Biochemist: The starting design is an antibody Fv, with heavy chain (HC) and light chain (LC) each numbered sequentially: VH: QVQLQESGAEVMKPGASVKISCKATGYTFPLYWMEWVKQRPGHGLEWIGEILALAGIIYYNEKFKGKATFTADTSSNTAYMQLSSLTSEDSAVYYCARGHPGFDYWGQGTTLTVSS VL: DIELTQSPATLSVTPGDSVSLSCRASQSVSSYLHWYQQKSHESPRLLIKYASKLESGIPSRFSGSGSGTDFTLSINSVETEDFGMYFCQQSANIPETFGGGTKLEIK

Its target is a bacterial biotin attachment protein: MAVIEVRLPQLGMGMVDGQVTQWLKSPGESVAAGEPLVAVDNGKATVEVESPATGRLRRIVVPTGATAPVGDVLAEIESA

Folding the sequences together gives this model.
Amino acid sequence: MAVIEVRLPQLGMGMVDGQVTQWLKSPGESVAAGEPLVAVDNGKATVEVESPATGRLRRIVVPTGATAPVGDVLAEIESA
Amino acid sequence: QVQLQESGAEVMKPGASVKISCKATGYTFPLYWMEWVKQRPGHGLEWIGEILALAGIIYYNEKFKGKATFTADTSSNTAYMQLSSLTSEDSAVYYCARGHPGFDYWGQGTTLTVSS
Amino acid sequence: DIELTQSPATLSVTPGDSVSLSCRASQSVSSYLHWYQQKSHESPRLLIKYASKLESGIPSRFSGSGSGTDFTLSINSVETEDFGMYFCQQSANIPETFGGGTKLEIK
């Protein structure tokens, strides 16, 4: 098992952080590459961050309601 | 406030089995990995493995497969580790810890002494 | 298994000194490297997560740096409560592993 980071991408020009509004998967659930994982409010809109890999959601790092800077780890995916 | 409370110290004979408990309070127990760690003088810290109660997922360090068995009871928010076929090499302090980036909360440790 | 080698094994210092503790991984762990303090007869305490992120409640004199294979824990102006054991730990791969530790002791 190897760990793959899900980091908050820059989702808009001038974005420096985002607030997690909803996690769409729970720890232990399977995810596919490109599948929506988490909804983030960037101050202008709510956008979905997709899984970068196929695997299983290992842990949520930034919980619903919390804010993270662009580039910070939001969650970890475990791959086979 | 997160707290992990382990069961008390054990003195056991070789060949026996023991079950160590770790009761979690102050957080949503099934959403976090529970980690188990062995510490002996001169051997440092050894990761035994982990369990995610929400999904029933368990990973063991290969070194401890057949020695350690993890279970969890979500109704009591308690994780368990059973150690079987005890030998003097199993004499150690055993910790449970919550797996969040890093092990951010640790139990107080359970001292196991295996002697004839 | 990823082996973590900590150096030095023992570091003797006077309070007020600034120190650096090294952790080297046998293969890349990216930034999945965490630092703990353990005082005598106590459980380990998380200091730094993800190589450089200070855990809530840890004094700012502690800092971490590095990525890949070479990591450093720094303590700016060591205080008397800082003496004890320091461990690094990687969570990049199963099995997760710990370094052998550095003992920080009073000179």

How does the antibody sit?

Structural biologist: The structures and binding outcomes here are all computed predictions, not measurements. HC Trp33, HC Glu50 and LC Glu96 gather around target Arg58, while HC Leu52 and HC Leu54 cover target Pro27. The LC loops lie along the target's N-terminal stretch, from Met1 to Glu5.

Biochemist: The first step puts phenylalanine in place of HC Glu35, which grazes target Arg59, and lysine in place of HC Tyr59, which hydrogen-bonds to target Arg56 and Glu78. Is binding preserved?

Structural biologist: No, predicted binding is greatly reduced, and no reliable pose emerges. Removing an acid and adding a base may both be unwelcome beside the target's arginines.

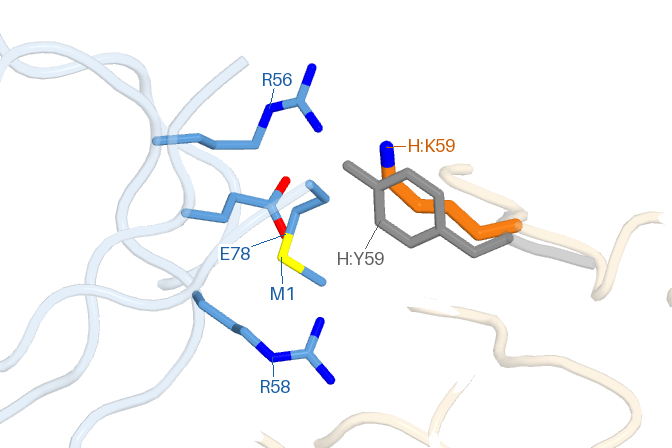
Lysine in place of HC Tyr59, overlaid on the earlier pose, with the old side chain gray, the new one orange, and target Met1, Arg56, Arg58 and Glu78 blue. Here and below, any dashes link polar atoms that lie close in one sampled model; some don't hold up in repeat predictions, and the text doesn't count them.

Biochemist: LC Tyr32 rests against target Val3 and Glu5, hydrogen-bonding to the latter's backbone, and LC Ile94 touches target Met1. Does tryptophan in place of each hold the target more firmly?

Structural biologist: No, far less firmly, by prediction. The variant's placement is uncertain, but two bulky rings may crowd this stretch.

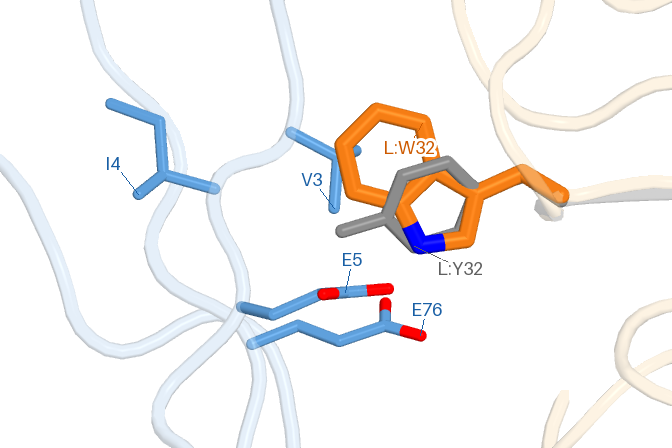
Tryptophan in place of LC Tyr32, overlaid on the earlier pose near target Val3 and Glu5.

Biochemist: Is isoleucine alone in place of HC Tyr59, the partner of target Arg56 and Glu78, an improvement?

Structural biologist: No, it's a large predicted setback, with no dependable pose. Isoleucine and lysine both lack the hydroxyl-tipped ring, which probably supplies packing and hydrogen bonding together.

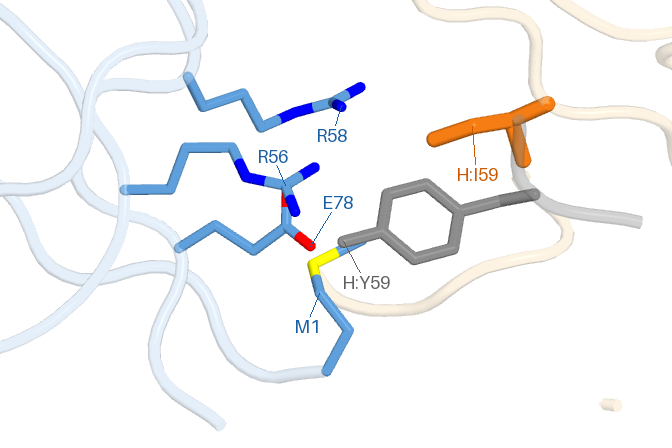
Isoleucine in place of HC Tyr59, near target Arg56 and Glu78.

Biochemist: Next come tyrosine in place of HC Gly99, whose backbone hydrogen-bonds to target Arg59, and lysine in place of LC Tyr32, beside target Val3 and Glu5. Gain or loss?

Structural biologist: A large predicted loss. Without a settled pose, I can only suggest crowding in the HC loop or poorer packing against target Val3.

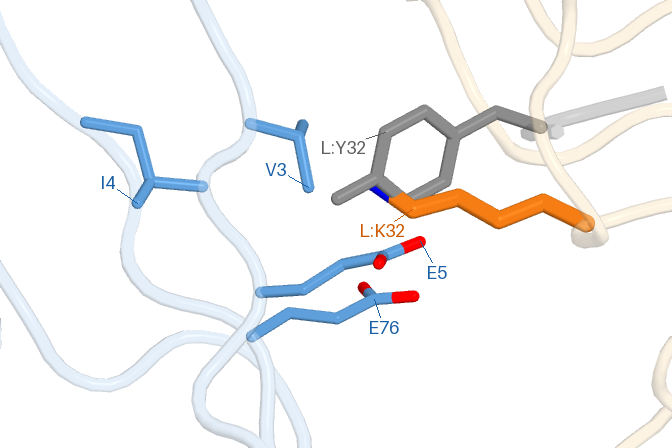
Lysine in place of LC Tyr32, near target Val3 and Glu5.

Biochemist: Tell me whether glutamine in place of HC Pro101, which leans on target Val61, affects binding.

Structural biologist: It seems to: modelled binding weakens sharply, and the pose becomes unclear. Proline likely offers both a nonpolar contact and loop rigidity that flexible, polar glutamine cannot match.

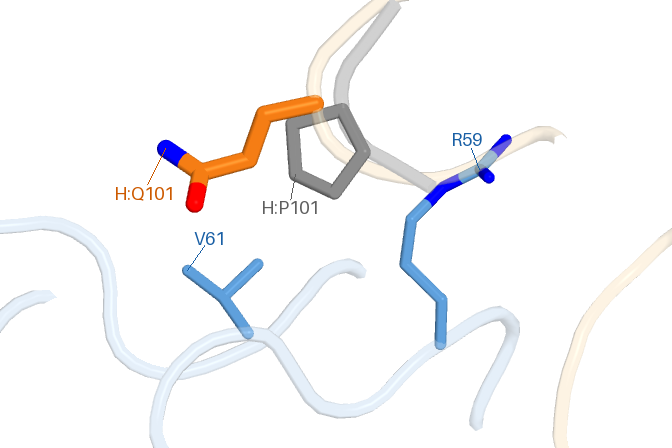
Glutamine in place of HC Pro101, near target Arg59 and Val61.

Biochemist: HC Leu52 sits against target Pro27, and HC Leu31 just brushes it. What happens with glycine in place of both?

Structural biologist: Binding is expected to deteriorate badly, with no convincing pose. Stripping both side chains probably uncovers that proline and may loosen the loops.

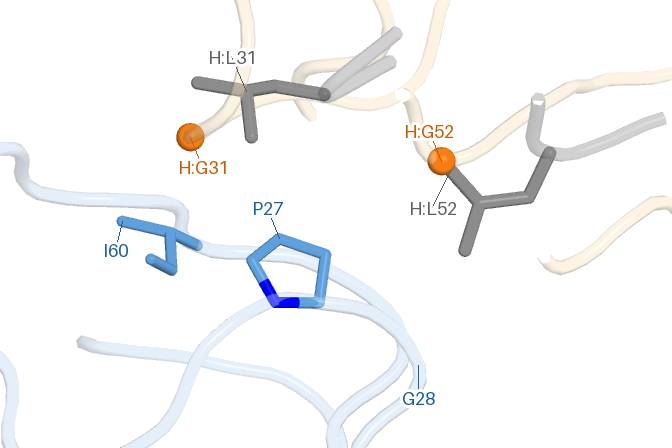
Glycine in place of HC Leu31 and HC Leu52, near target Pro27, Gly28 and Ile60.

Biochemist: Now take asparagine in place of HC His100, which skims target Arg59, Ile60 and Val61, and glycine in place of LC Ala92, bonded backbone to backbone with target Val3. Is binding preserved?

Structural biologist: Preserved and improved in the prediction, so this replaces the starting design as the baseline. LC Gly92 keeps the hydrogen bond, which needs no side chain. HC Asn100 only grazes target Arg59, and HC Tyr59 gains contact with target Met1. Smaller residues may ease the fit, though neither change can be credited alone.

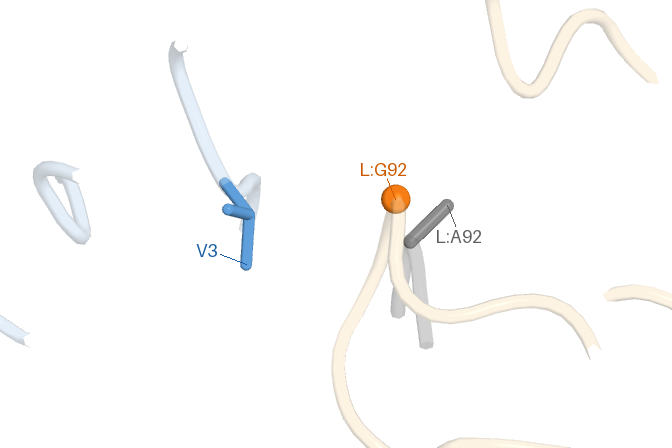
Glycine in place of LC Ala92, near target Val3.

Biochemist: HC Gly99 still bonds to target Arg59, and HC Pro101 now touches target Arg59 and Val61. With threonine in place of the glycine and isoleucine in place of the proline, is the target held more firmly?

Structural biologist: No, much less firmly as modelled, and without a trustworthy pose. Two branched residues may distort a turn that relies on glycine and proline.

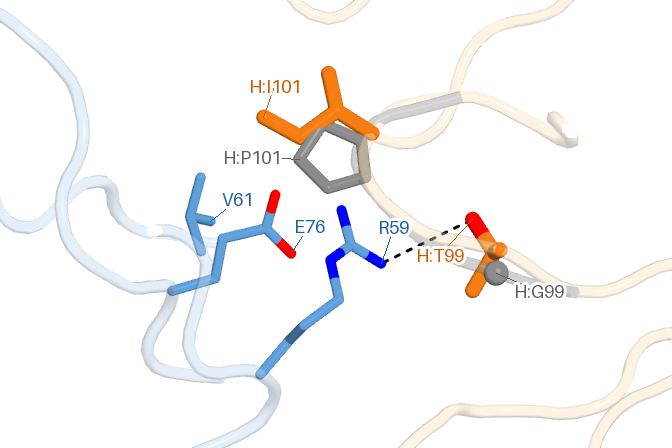
Threonine in place of HC Gly99 and isoleucine in place of HC Pro101, near target Arg59 and Val61.

Biochemist: Consider aspartate in place of HC Trp33, which lies against target Arg58 and bonds to its backbone, plus lysine in place of HC Asn100, at the edge of target Arg59. An improvement?

Structural biologist: No, computed binding falls far back, and no clear pose remains. Aspartate's charge probably cannot replace the broad ring, and target Arg59 may repel the lysine.

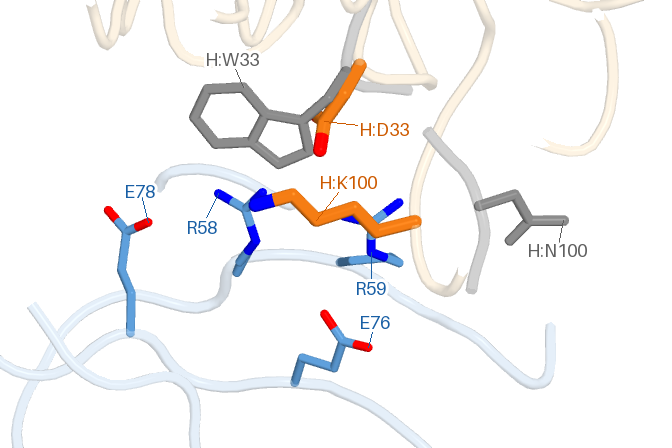
Aspartate in place of HC Trp33 and lysine in place of HC Asn100, overlaid on the earlier pose near target Arg58 and Arg59.

Biochemist: Would serine in place of LC Asn93, which lightly touches target Met1 and Ala2, be a gain or a loss?

Structural biologist: Neither one, by prediction, so the baseline stays. Serine just brushes target Met1, suggesting that neither side chain contributes much.

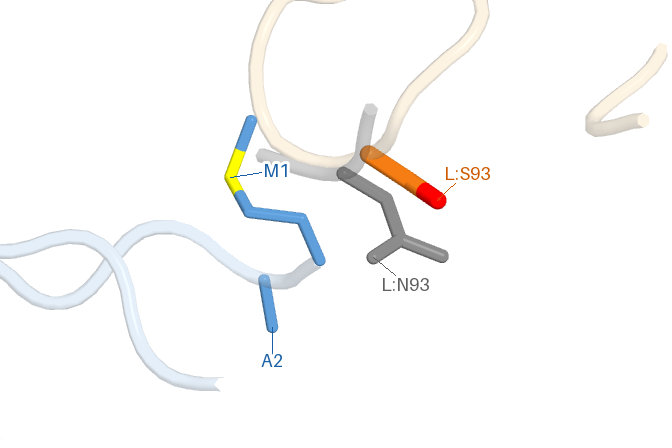
Serine in place of LC Asn93, near target Met1 and Ala2.

Biochemist: LC Ser31 hydrogen-bonds to target Glu5, and LC Glu96 forms a salt bridge with target Arg58. Tell me whether tryptophan in place of LC Ser31, with glutamine in place of LC Glu96, affects binding.

Structural biologist: It seems to: predicted binding improves, and both join the baseline. The tryptophan only skims target Glu5 and Arg7, and the glutamine hardly reaches target Arg58, while LC Tyr32 gains a hydrogen bond to the backbone of target Val3. Given the polar bonds lost, the contacts don't readily explain the gain.

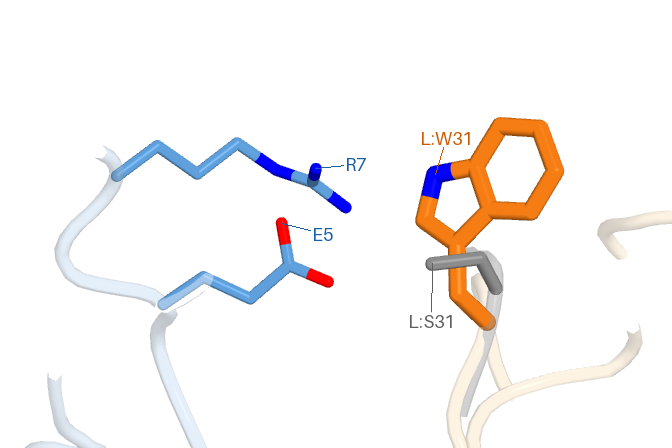
Tryptophan in place of LC Ser31, near target Glu5 and Arg7.

Biochemist: What happens with arginine in place of HC Leu52, which covers target Pro27?

Structural biologist: Modelled binding deteriorates severely, leaving the placement unresolved. Together with the earlier glycine step, this suggests the spot needs a nonpolar side chain.

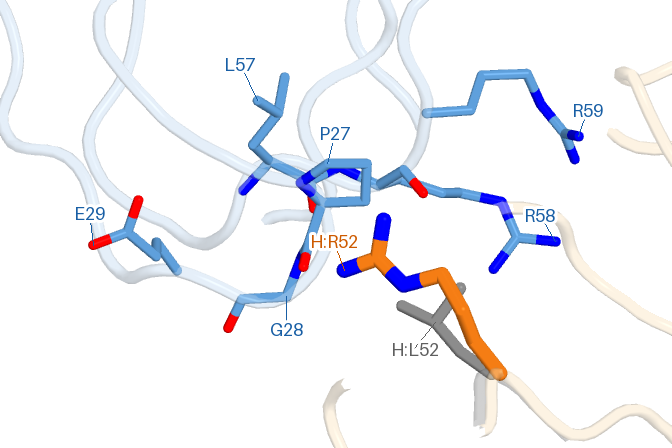
Arginine in place of HC Leu52, overlaid on the earlier pose near target Pro27, Arg58 and Arg59.

Biochemist: LC Tyr32 now presses against target Val3 and Glu5 and bonds to both backbones. Is binding preserved with leucine in its place?

Structural biologist: Preserved and greatly improved in the prediction, making this the baseline. Leucine keeps the packing without those bonds. Hydrogen bonds appear from LC Ser30 and the LC Trp31 backbone to target Glu5, and between the backbones of LC Ile94 and target Met1, although HC Leu31 loses its packing against target Pro27. A compact nonpolar residue may let its neighbors settle closer, as bulky tryptophan or charged lysine might not.

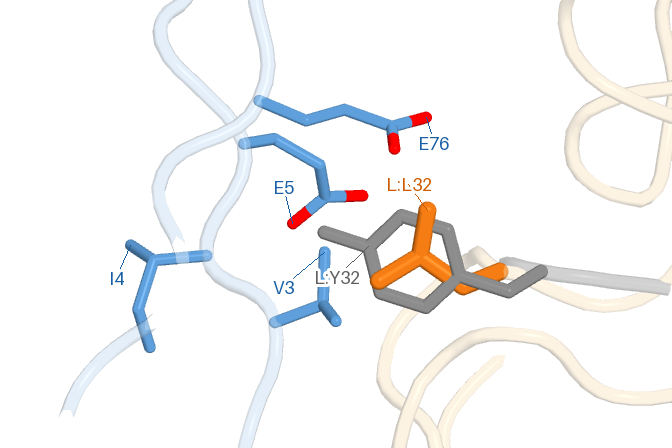
Leucine in place of LC Tyr32, near target Val3 and Glu5.

Biochemist: I'm curious whether arginine in place of LC Pro95, which has no lasting target contact, leaves the target bound more firmly.

Structural biologist: No, about as firmly by prediction, and it isn't kept. Arginine finds no steady partner either. LC Ile94 gains contact with target Arg58 and Glu78 while HC Tyr59 loses target Met1, shifts that may cancel.

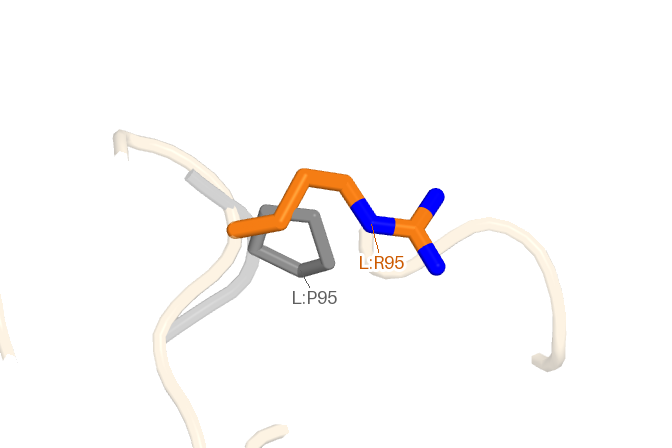
Arginine in place of LC Pro95, with no target residue close enough to show.

Biochemist: Take phenylalanine in place of HC Gly99, the backbone partner of target Arg59, and glutamine in place of LC Asn93, which grazes target Met1 and Ala2. Does that improve on the baseline?

Structural biologist: No, it's a long way backward in predicted binding. Yet phenylalanine keeps the backbone bond and rests on target Arg59, HC Asn100 gains packing and a hydrogen bond there, and glutamine brushes target Met1. These contacts don't explain the loss, though loop strain might.

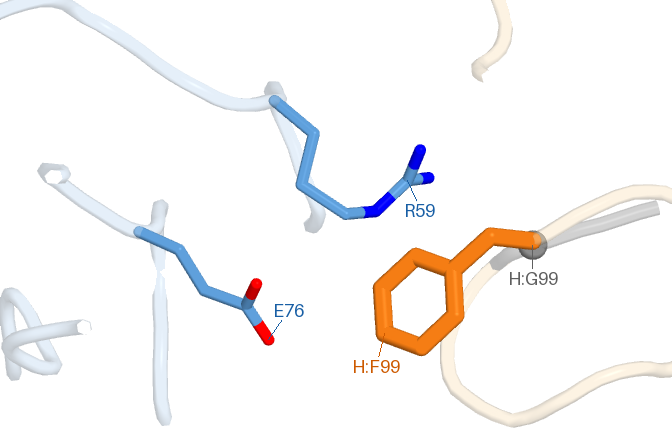
Phenylalanine in place of HC Gly99, near target Arg59 and Glu76.

Biochemist: Would leucine in place of HC Glu35, now just within reach of target Arg58, be a gain or a loss?

Structural biologist: A large predicted loss. Leucine makes no stable target contact, and the LC Trp31 backbone bond to target Glu5 disappears. The glutamate may balance the nearby arginines or support the HC–LC junction, either of which would also fit the earlier phenylalanine result.

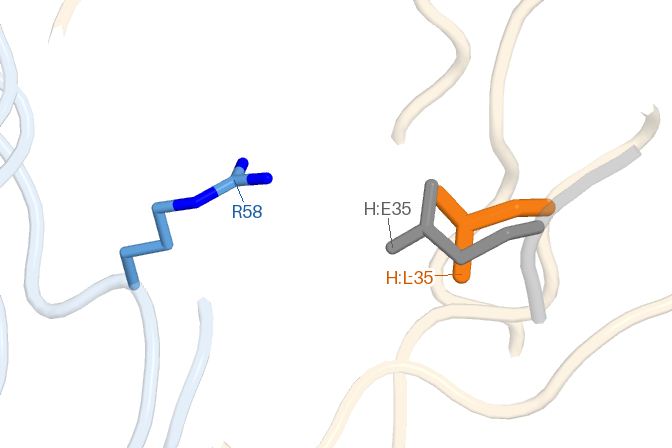
Leucine in place of HC Glu35, near target Arg58.

Biochemist: Which design comes out best overall?

Structural biologist: The one carrying HC Asn100, LC Trp31, LC Leu32, LC Gly92 and LC Gln96. Its interface is confidently modelled, and it is predicted to bind far better than the start: VH: QVQLQESGAEVMKPGASVKISCKATGYTFPLYWMEWVKQRPGHGLEWIGEILALAGIIYYNEKFKGKATFTADTSSNTAYMQLSSLTSEDSAVYYCARGNPGFDYWGQGTTLTVSS VL: DIELTQSPATLSVTPGDSVSLSCRASQSVSWLLHWYQQKSHESPRLLIKYASKLESGIPSRFSGSGSGTDFTLSINSVETEDFGMYFCQQSGNIPQTFGGGTKLEIK

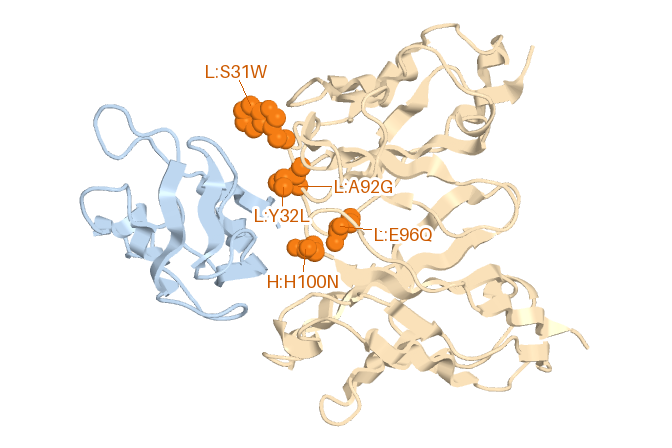
The whole final complex, with the target pale blue, the binder pale orange and the changed side chains as orange spheres.

Biochemist: So what does this target want from a binder?

Structural biologist: The predictions favor an aromatic ring and an acid at target Arg58, supplied by HC Trp33 and HC Glu50, with acidic HC Glu35 nearby. They favor HC Tyr59 hydrogen-bonding to target Glu78, and nonpolar cover from HC Leu52 and HC Leu54 on target Pro27 and from HC Pro101 on target Val61. LC Tyr50 and LC Lys53 also pair with target Glu76 and Asp72, respectively, though neither is varied.

Along target Met1 to Glu5, they favor backbone hydrogen bonds and a compact nonpolar side chain at LC position 32. They argue against positive charge at HC position 52, nonpolar replacements for HC Glu35, and giving up HC Tyr59 or HC Pro101. HC Gly99 is probably best left small, although every replacement there comes with a second change.